Client: The target is uS15, a protein of the small ribosomal subunit from Synechococcus elongatus. The binder, an antibody Fv, sits on a site formed by several helices and neighbouring loops.

Target sequence: MSLTQARKQEIFEAYQIHPTDTGSADVQVAVLSERISRLSQHLQQNKKDFASRTGLLRLIGQRKRLLAYILKQDRDRYKALIERLGIRG

Starting design: VH: QVQLVQSGAEVKKPGASVKVSCKAFGYTFTSVQFHWVRQAPGQGLEWVGWINPRNGNTNYAQKFQGRVTMTRDTSISTAYMELSRLRSDDTAVYYCARLKPRTEAFDIWGQGTMVTVSS VL: DIQMTQSPSSVSASVGDRVTIACRASESIINLLNWYQQRPGKAPQLLIYAAMLLASGVPSRFSGSGSGTDFTLTINSLQPEDFATYYCQQARKDLLTFGGGTKLEIK

In silico complex, binder last:
């Protein structure tokens, strides 16, 4: 599921440290988490959409790799991010 | 435009409970965590705990474990804090504040709710 | 838990003065330190985040500095509206903690 520009901007503002910090791993995890949530909800209502299911698995894999990178860099940063996003892994 | 509006002042007797509300305006309610911070008269700021409105998860300061319950109602964009078995030293202004992730700063605060506990 | 110590607890100053407020963390918090201003009878307002970055609408007479464990808030050329209580807050770890506050009073 694609995000509107307004929703992307709201996520950037919430998770960026500086207005130009739109490409950081944390911001990317936040955007992915919103996309994952929307796609999961879509699939609950459209169980036969196997293309979207493949897309969901890809997004989950991307987020997992970014979270692993963050954890390696700073365990406290990782803990804070997953708590703020509500991710349990 | 973005704001948090809290319920009005309360006067309670020792042993009672109080439930303070905090309604969010101008942003997506489930985007960021709500924190509760209190301030006794003439004293500093004391963190009470947080609720994640996305999933309802909470975390409370040890001092409040067993007496505080934080909830939310996403349909009306409102967070709640209930404090039970009130004592006179619970007299304070109770603030809700939203947490900006990464900076971990409270960028928007409610106006505060005075809770007075007296016999 | 990370303990935050502010000094002084209060300071008296005049309009136009330069005031410095210190905040010390019990362990390194890198640059993850926020400052709040609380005017009498009002909610706190974010003043500085990430040790040195001014929040929106904050006048340039406010500045923050420091890293690790030692941080400073400086107010150049105090104005009447600056007489308030100032709090630091660590942003490094969950269970966020505040300093004890510094009350800035008119002399």
């Amino acid at each position: 599921m694609s995000l509107t520009q307004a929703r992307k901007q709201e996520i950037f503002e919430a998770y960026q440290i500086h207005p130009t910090d739109t490409g950081s791993a944390d911001v990317q995890v936040a955007v992915l988490s919103e996309r994952i949530s929307r796609l999961s909800q879509h699939l609950q209502q459209n169980k036969k959409d196997f293309a979207s299911r493949t897309g969901l698995l890809r997004l989950i894999g991307q987020r997992k790799r970014l979270l692993a990178y963050i954890l390696k860099q700073d365990r406290d940063r990782y803990k804070a991010l997953i708590e703020r996003l509500g991710i349990r892994g | 435009q973005v704001q948090l509006v809290q319920s009005g002042a309360e006067v309670k007797k020792p042993g009672a409970s109080v439930k303070v509300s905090c309604k969010a305006f101008g942003y997506t309610f489930t985007s960021v965590q709500f924190h509760w911070v209190r301030q006794a008269p003439g004293q500093g700021l004391e963190w009470v705990g947080w609720i994640n409105p996305r999933n309802g998860n909470t975390n409370y300061a040890q001092k409040f474990q067993g007496r505080v319950t934080m909830t939310r109602d996403t349909s009306i964009s409102t967070a709640y804090m209930e404090l039970s078995r009130l004592r006179s030293d619970d007299t304070a202004v109770y603030y809700c504040a939203r947490l900006k992730p990464r900076t971990e700063a409270f960028d928007i605060w409610g106006q505060g709710t005075m809770v007075t506990v007296s016999s | 838990d990370i303990q935050m110590t502010q000094s002084p607890s209060s300071v008296s100053a005049s309009v136009g003065d330069r005031v410095t407020i210190a905040c010390r963390a019990s362990e390194s918090i890198i640059n993850l330190l926020n400052w709040y201003q609380q005017r009498p009878g009002k909610a706190p307002q974010l003043l500085i985040y990430a040790a040195m970055l001014l929040a929106s609408g904050v006048p340039s007479r406010f500045s923050g500095s420091g890293s690790g464990t030692d941080f400073t808030l400086t107010i150049n050329s105090l104005q009447p509206e600056d007489f308030a209580t100032y709090y630091c807050q660590q942003a490094r770890k969950d269970l966020l903690t505040f300093g004890g506050g510094t009350k800035l009073e008119i002399k």

Consultant: Every structure and every verdict on binding here is computed, not measured. H: and L: mark the binder's heavy and light chains, and unprefixed residues belong to the target. Numbering is sequential along each chain.

At the start, CDR-H3 lies against the target from Glu13 to Asp26 and also reaches Arg84. CDR-H1 meets Arg7 and Glu10, CDR-H2 meets Glu83 and Arg84, and CDR-L3 reaches Asp74, Asp76 and Arg84.

Client: The first step is L:Ile30 to Lys, in CDR-L1. The isoleucine has no steady contact with the target. What happens?

Consultant: It ranks better and becomes the best design so far. The lysine forms a salt bridge with the target's Asp74, so a positive charge probably suits this acidic patch.

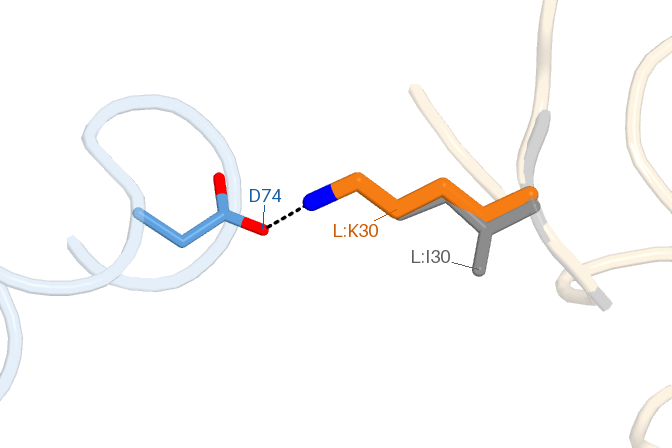
L:Ile30 to Lys beside Asp74, with the old side chain gray, the new one orange and the target blue. Throughout, dashed lines are the polar contacts of just the one model drawn; some don't hold up in repeat predictions, and the text doesn't count them.

Client: What about H:Trp50 to Glu together with H:Glu104 to Trp? The tryptophan, in CDR-H2, rests on the target's Glu83, and the glutamate, in CDR-H3, pairs with Arg84.

Consultant: That is a large predicted loss, and neither change stays. The binder cannot be placed with confidence. Putting an acid near Glu83 and removing a partner of Arg84 could each hurt, but their effects cannot be separated.

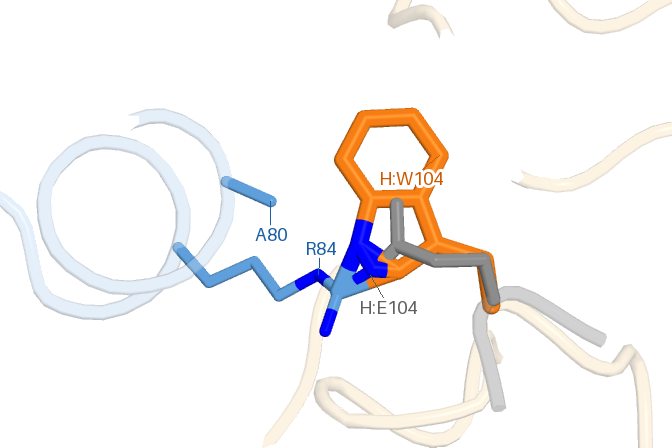
H:Glu104 to Trp, with the target's Ala80 and Arg84.

Client: In CDR-H2, H:Arg54 forms a salt bridge with the target's Glu34 but lies near the similarly charged Arg7. How does H:Arg54 to Asn fare?

Consultant: It ranks about the same, so the arginine stays. Asparagine makes no lasting contact, H:Thr28 stops packing against Arg7, and H:Asn52 loses its hydrogen bond to the Glu83 backbone. Relief from repulsion may offset the lost attractions.

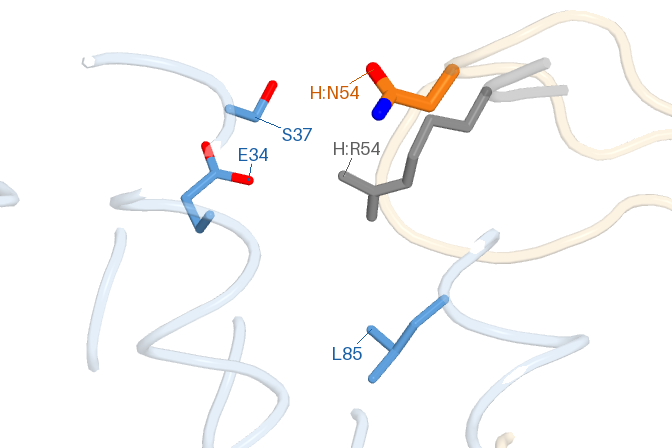
H:Arg54 to Asn near the target's Glu34, Ser37 and Leu85.

Client: And H:Arg102 to Trp, in CDR-H3? The arginine forms salt bridges with the target's Asp21 and Asp26, and hydrogen bonds with Ser24 and the Tyr15 backbone. It lies against Tyr15, Ile17 and Asp26, close to the positive Arg77.

Consultant: The design ranks far worse and is set aside. No reliable bound arrangement emerges. Tryptophan offers plenty of surface, but presumably cannot replace the charge and multiple hydrogen bonds of arginine.

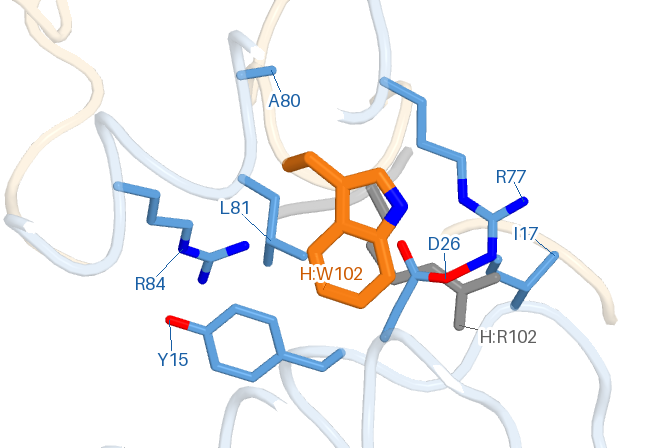
H:Arg102 to Trp among target residues including Tyr15, Ile17, Asp26 and Arg77.

Client: H:Ser31, in CDR-H1, hydrogen-bonds to the target's Arg7. What does H:Ser31 to Phe do?

Consultant: The ranking hardly moves, and serine is kept. The ring lies against Arg7, Glu10, Ile11 and Glu34, and the residue's backbone hydrogen-bonds to Tyr15. However, the serine's bond is gone, and H:Thr28 no longer packs against Arg7. These effects may cancel.

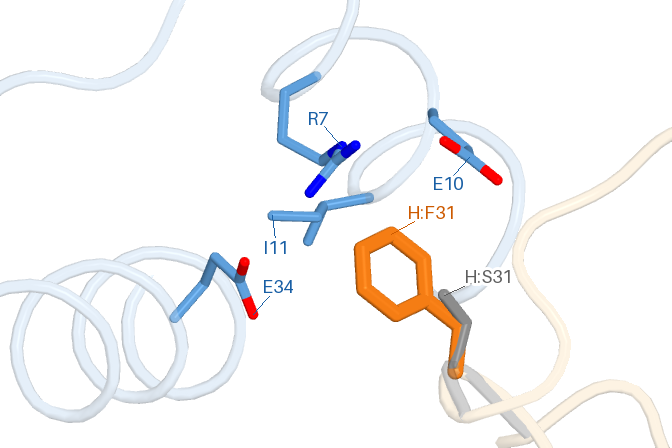
H:Ser31 to Phe, with the target's Arg7, Glu10, Ile11 and Glu34.

Client: The next step combines H:Phe34 to Ile with H:Arg54 to Lys. The phenylalanine, in CDR-H1, has no stable target contact, while the arginine still pairs with the target's Glu34 near Arg7. What is the result?

Consultant: A predicted gain, and both changes join L:Lys30 in the best design so far. The isoleucine has no stable target contact either, the lysine only grazes Glu34 and Ser37, and H:Asn52 loses its bond to the Glu83 backbone. The contacts do not explain the gain, and neither change can take the credit alone.

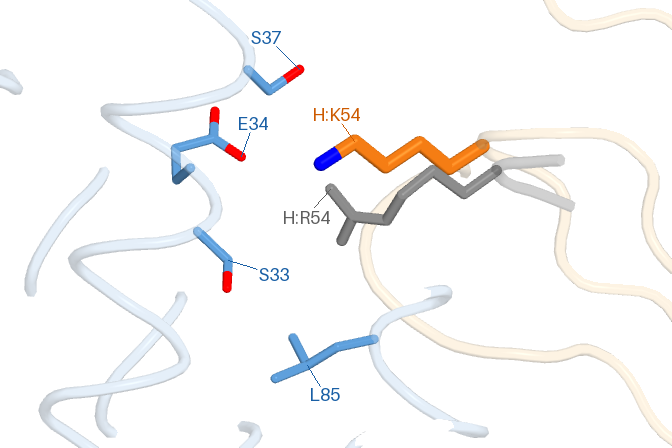
H:Arg54 to Lys beside the target's Ser33, Glu34, Ser37 and Leu85.

Client: What about H:Arg102 to Ile, where the arginine pairs with the target's Asp21 and Asp26 and leans on Tyr15 and Ile17?

Consultant: The predicted loss is large, so arginine remains. The complex is too uncertain to give contacts. A short, branched hydrocarbon probably leaves both aspartates without their partner.

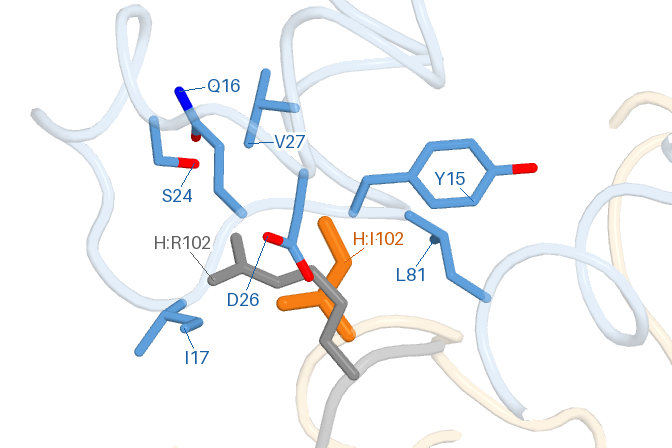
H:Arg102 to Ile, with target residues including Tyr15, Ile17, Ser24 and Asp26.

Client: How does H:Ser31 to His compare, given the serine's hydrogen bond to the target's Arg7?

Consultant: It ranks worse and is dropped. Histidine also hydrogen-bonds to Arg7 and rests against it, while H:Thr28 loses its packing there. The polar ring may simply displace a neighbour's contact without gaining nonpolar surface such as Ile11.

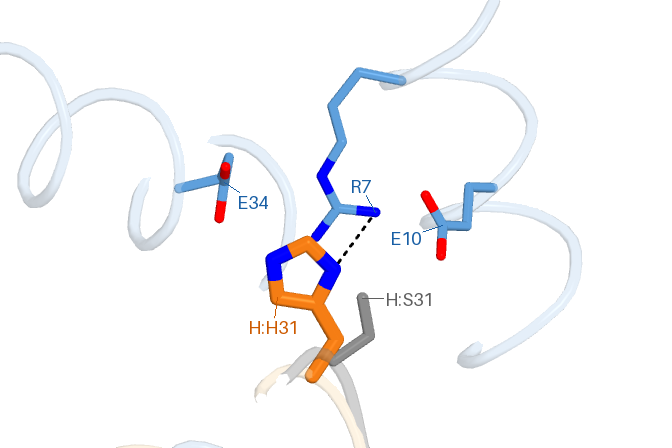
H:Ser31 to His near the target's Arg7, Glu10 and Glu34.

Client: H:Pro101, in CDR-H3, sits against the target's Tyr15 and Arg84. What follows from H:Pro101 to Ala?

Consultant: It ranks far worse, and proline is retained. There is no trustworthy placement of the binder. Alanine has less surface and a freer backbone, so it may both weaken the packing and loosen the loop that positions H:Arg102.

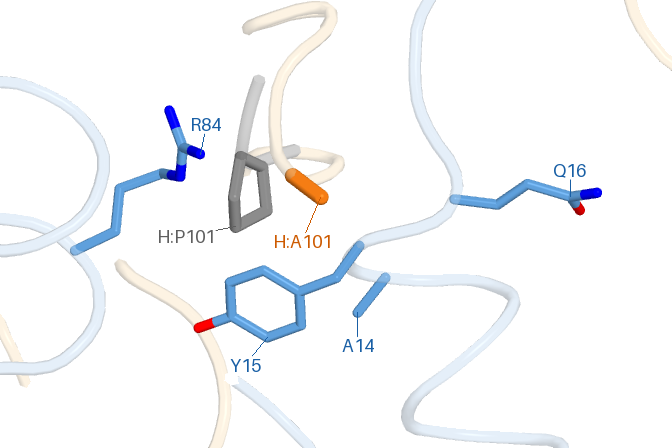
H:Pro101 to Ala, with the target's Ala14, Tyr15, Gln16 and Arg84.

Client: And H:Ser31 to Leu, again replacing the side chain that bonds to the target's Arg7?

Consultant: This brings a predicted gain and is carried forward. Leucine settles against Glu10, Ile11 and Ala14. Covering that partly nonpolar helix face seems worth more than the serine's hydrogen bond. Shape probably matters too, since the bulkier phenylalanine gives no gain and the polar histidine a loss.

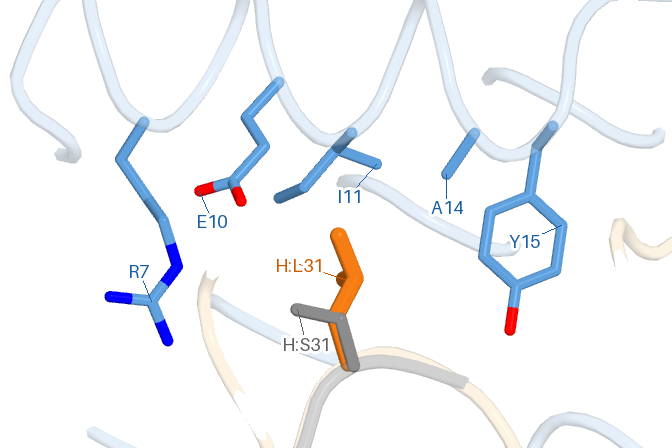
H:Ser31 to Leu beside the target's Arg7, Glu10, Ile11, Ala14 and Tyr15.

Client: H:Lys54 now just brushes the target's Ser33, Glu34 and Ser37. What does reversing its charge, H:Lys54 to Asp, do?

Consultant: The result is about level, and lysine stays. Aspartate holds no steady contact, which suggests that this position is too peripheral for its charge to count for much.

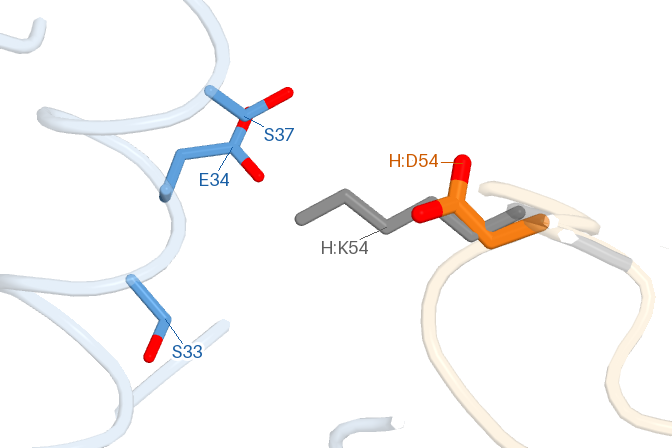
H:Lys54 to Asp near the target's Ser33, Glu34 and Ser37.

Client: What about H:Thr28 to Asn with H:Lys54 to Gly? The threonine, in CDR-H1, hydrogen-bonds to the target's Glu10 through both backbone and side chain, and the lysine has those same faint contacts.

Consultant: There is no clear predicted gain or loss, so the pair is not adopted. Asparagine hydrogen-bonds to Glu10 and lies against it, while glycine has no regular contact. Elsewhere, H:Val32 meets Ala14, and H:Arg102 is no longer close to Arg77. Keeping a polar partner for Glu10 may help preserve the ranking.

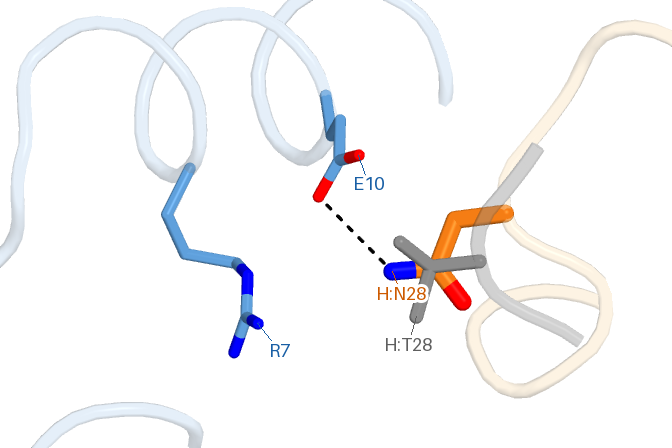
H:Thr28 to Asn, with the target's Arg7 and Glu10.

Client: How does H:Arg102 to Tyr fare, replacing the arginine that links the target's Tyr15, Asp21, Ser24 and Asp26?

Consultant: It ranks far worse than the best design so far and is discarded. Its bound position is unresolved. Tyrosine can pack and hydrogen-bond, but like tryptophan and isoleucine it is neutral, which points to arginine's charged tip as the likely requirement.

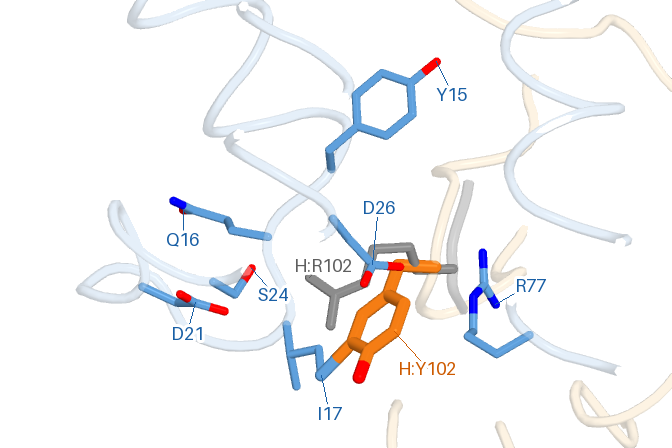
H:Arg102 to Tyr among target residues including Tyr15, Asp21, Ser24 and Asp26.

Client: Its neighbour H:Thr103 rests on the target's Ile17. What happens with H:Thr103 to Gly?

Consultant: A large predicted loss follows, so threonine stays. No dependable picture of the complex remains. Glycine removes the side chain that meets Ile17 and may also make CDR-H3 too flexible.

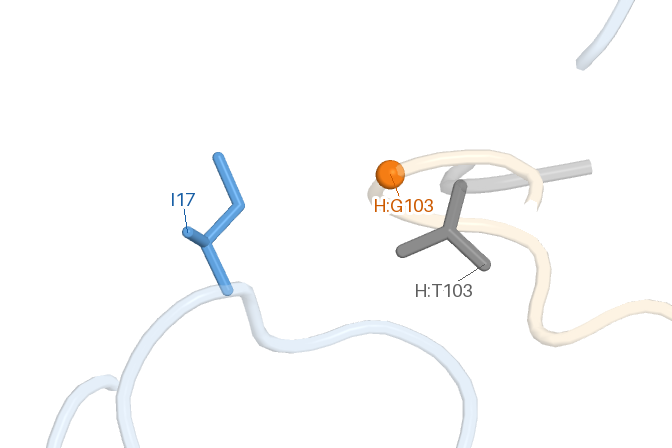
H:Thr103 to Gly beside the target's Ile17.

Client: And H:Lys54 to Asn, where the lysine skims the target's Ser33, Glu34 and Ser37?

Consultant: The ranking is essentially unchanged, and lysine is kept. Asparagine finds no consistent partner, though H:Thr28 gains a hydrogen bond to Arg7. This again suggests a tolerant position.

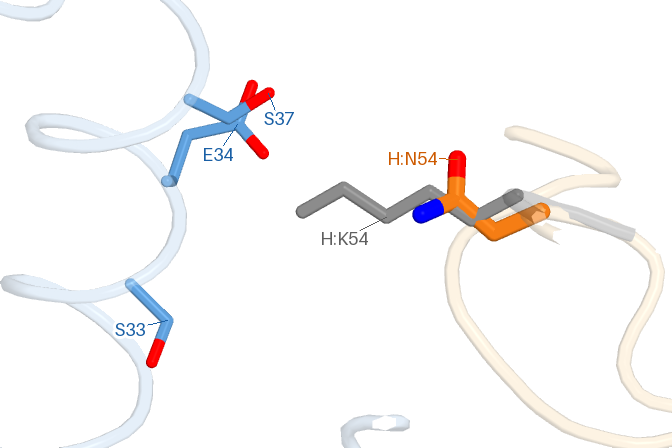
H:Lys54 to Asn, with the target's Ser33, Glu34 and Ser37.

Client: Which design is best overall?

Consultant: The one carrying L:Ile30 to Lys, H:Phe34 to Ile, H:Arg54 to Lys and H:Ser31 to Leu. It ranks far better than the start, and its interface is predicted with moderate confidence.

Its sequence: VH: QVQLVQSGAEVKKPGASVKVSCKAFGYTFTLVQIHWVRQAPGQGLEWVGWINPKNGNTNYAQKFQGRVTMTRDTSISTAYMELSRLRSDDTAVYYCARLKPRTEAFDIWGQGTMVTVSS VL: DIQMTQSPSSVSASVGDRVTIACRASESIKNLLNWYQQRPGKAPQLLIYAAMLLASGVPSRFSGSGSGTDFTLTINSLQPEDFATYYCQQARKDLLTFGGGTKLEIK

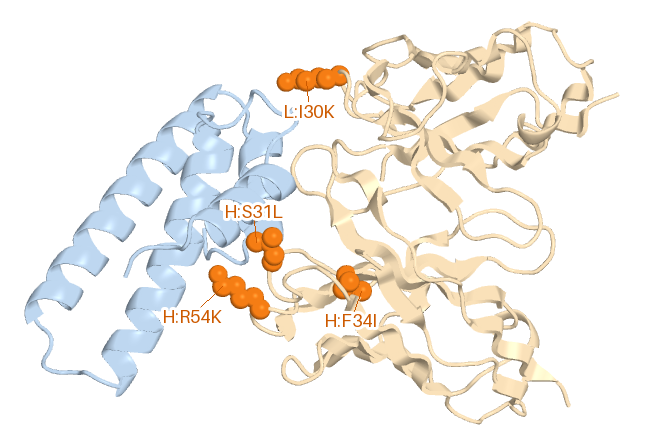
The whole final complex, with the target pale blue, the binder pale orange and the side chains that differ from the start as orange spheres.

Client: So what does this target want from a binder?

Consultant: The predictions favor an intact CDR-H3: rigid H:Pro101 against Tyr15 and Arg84, positive H:Arg102 reaching Asp21 and Asp26, and H:Thr103 on Ile17. Beside them, H:Lys100 bonds to the target's backbone, though no step tests it. Around the target's Arg84 sit the acidic H:Glu104 and L:Asp94, along with H:Gln33 and H:Leu99, while H:Trp50 covers Glu83.

Further out, they favor lysine at L:30 facing Asp74, and leucine at H:31 against Ile11 and Ala14. H:54 accepts positive, negative or neutral side chains, and the contribution of H:Ile34 remains unclear.

They argue against a neutral aromatic or aliphatic residue at H:102, trimming H:Pro101 or H:Thr103, histidine at H:31, and exchanging the tryptophan at H:50 with the glutamate at H:104.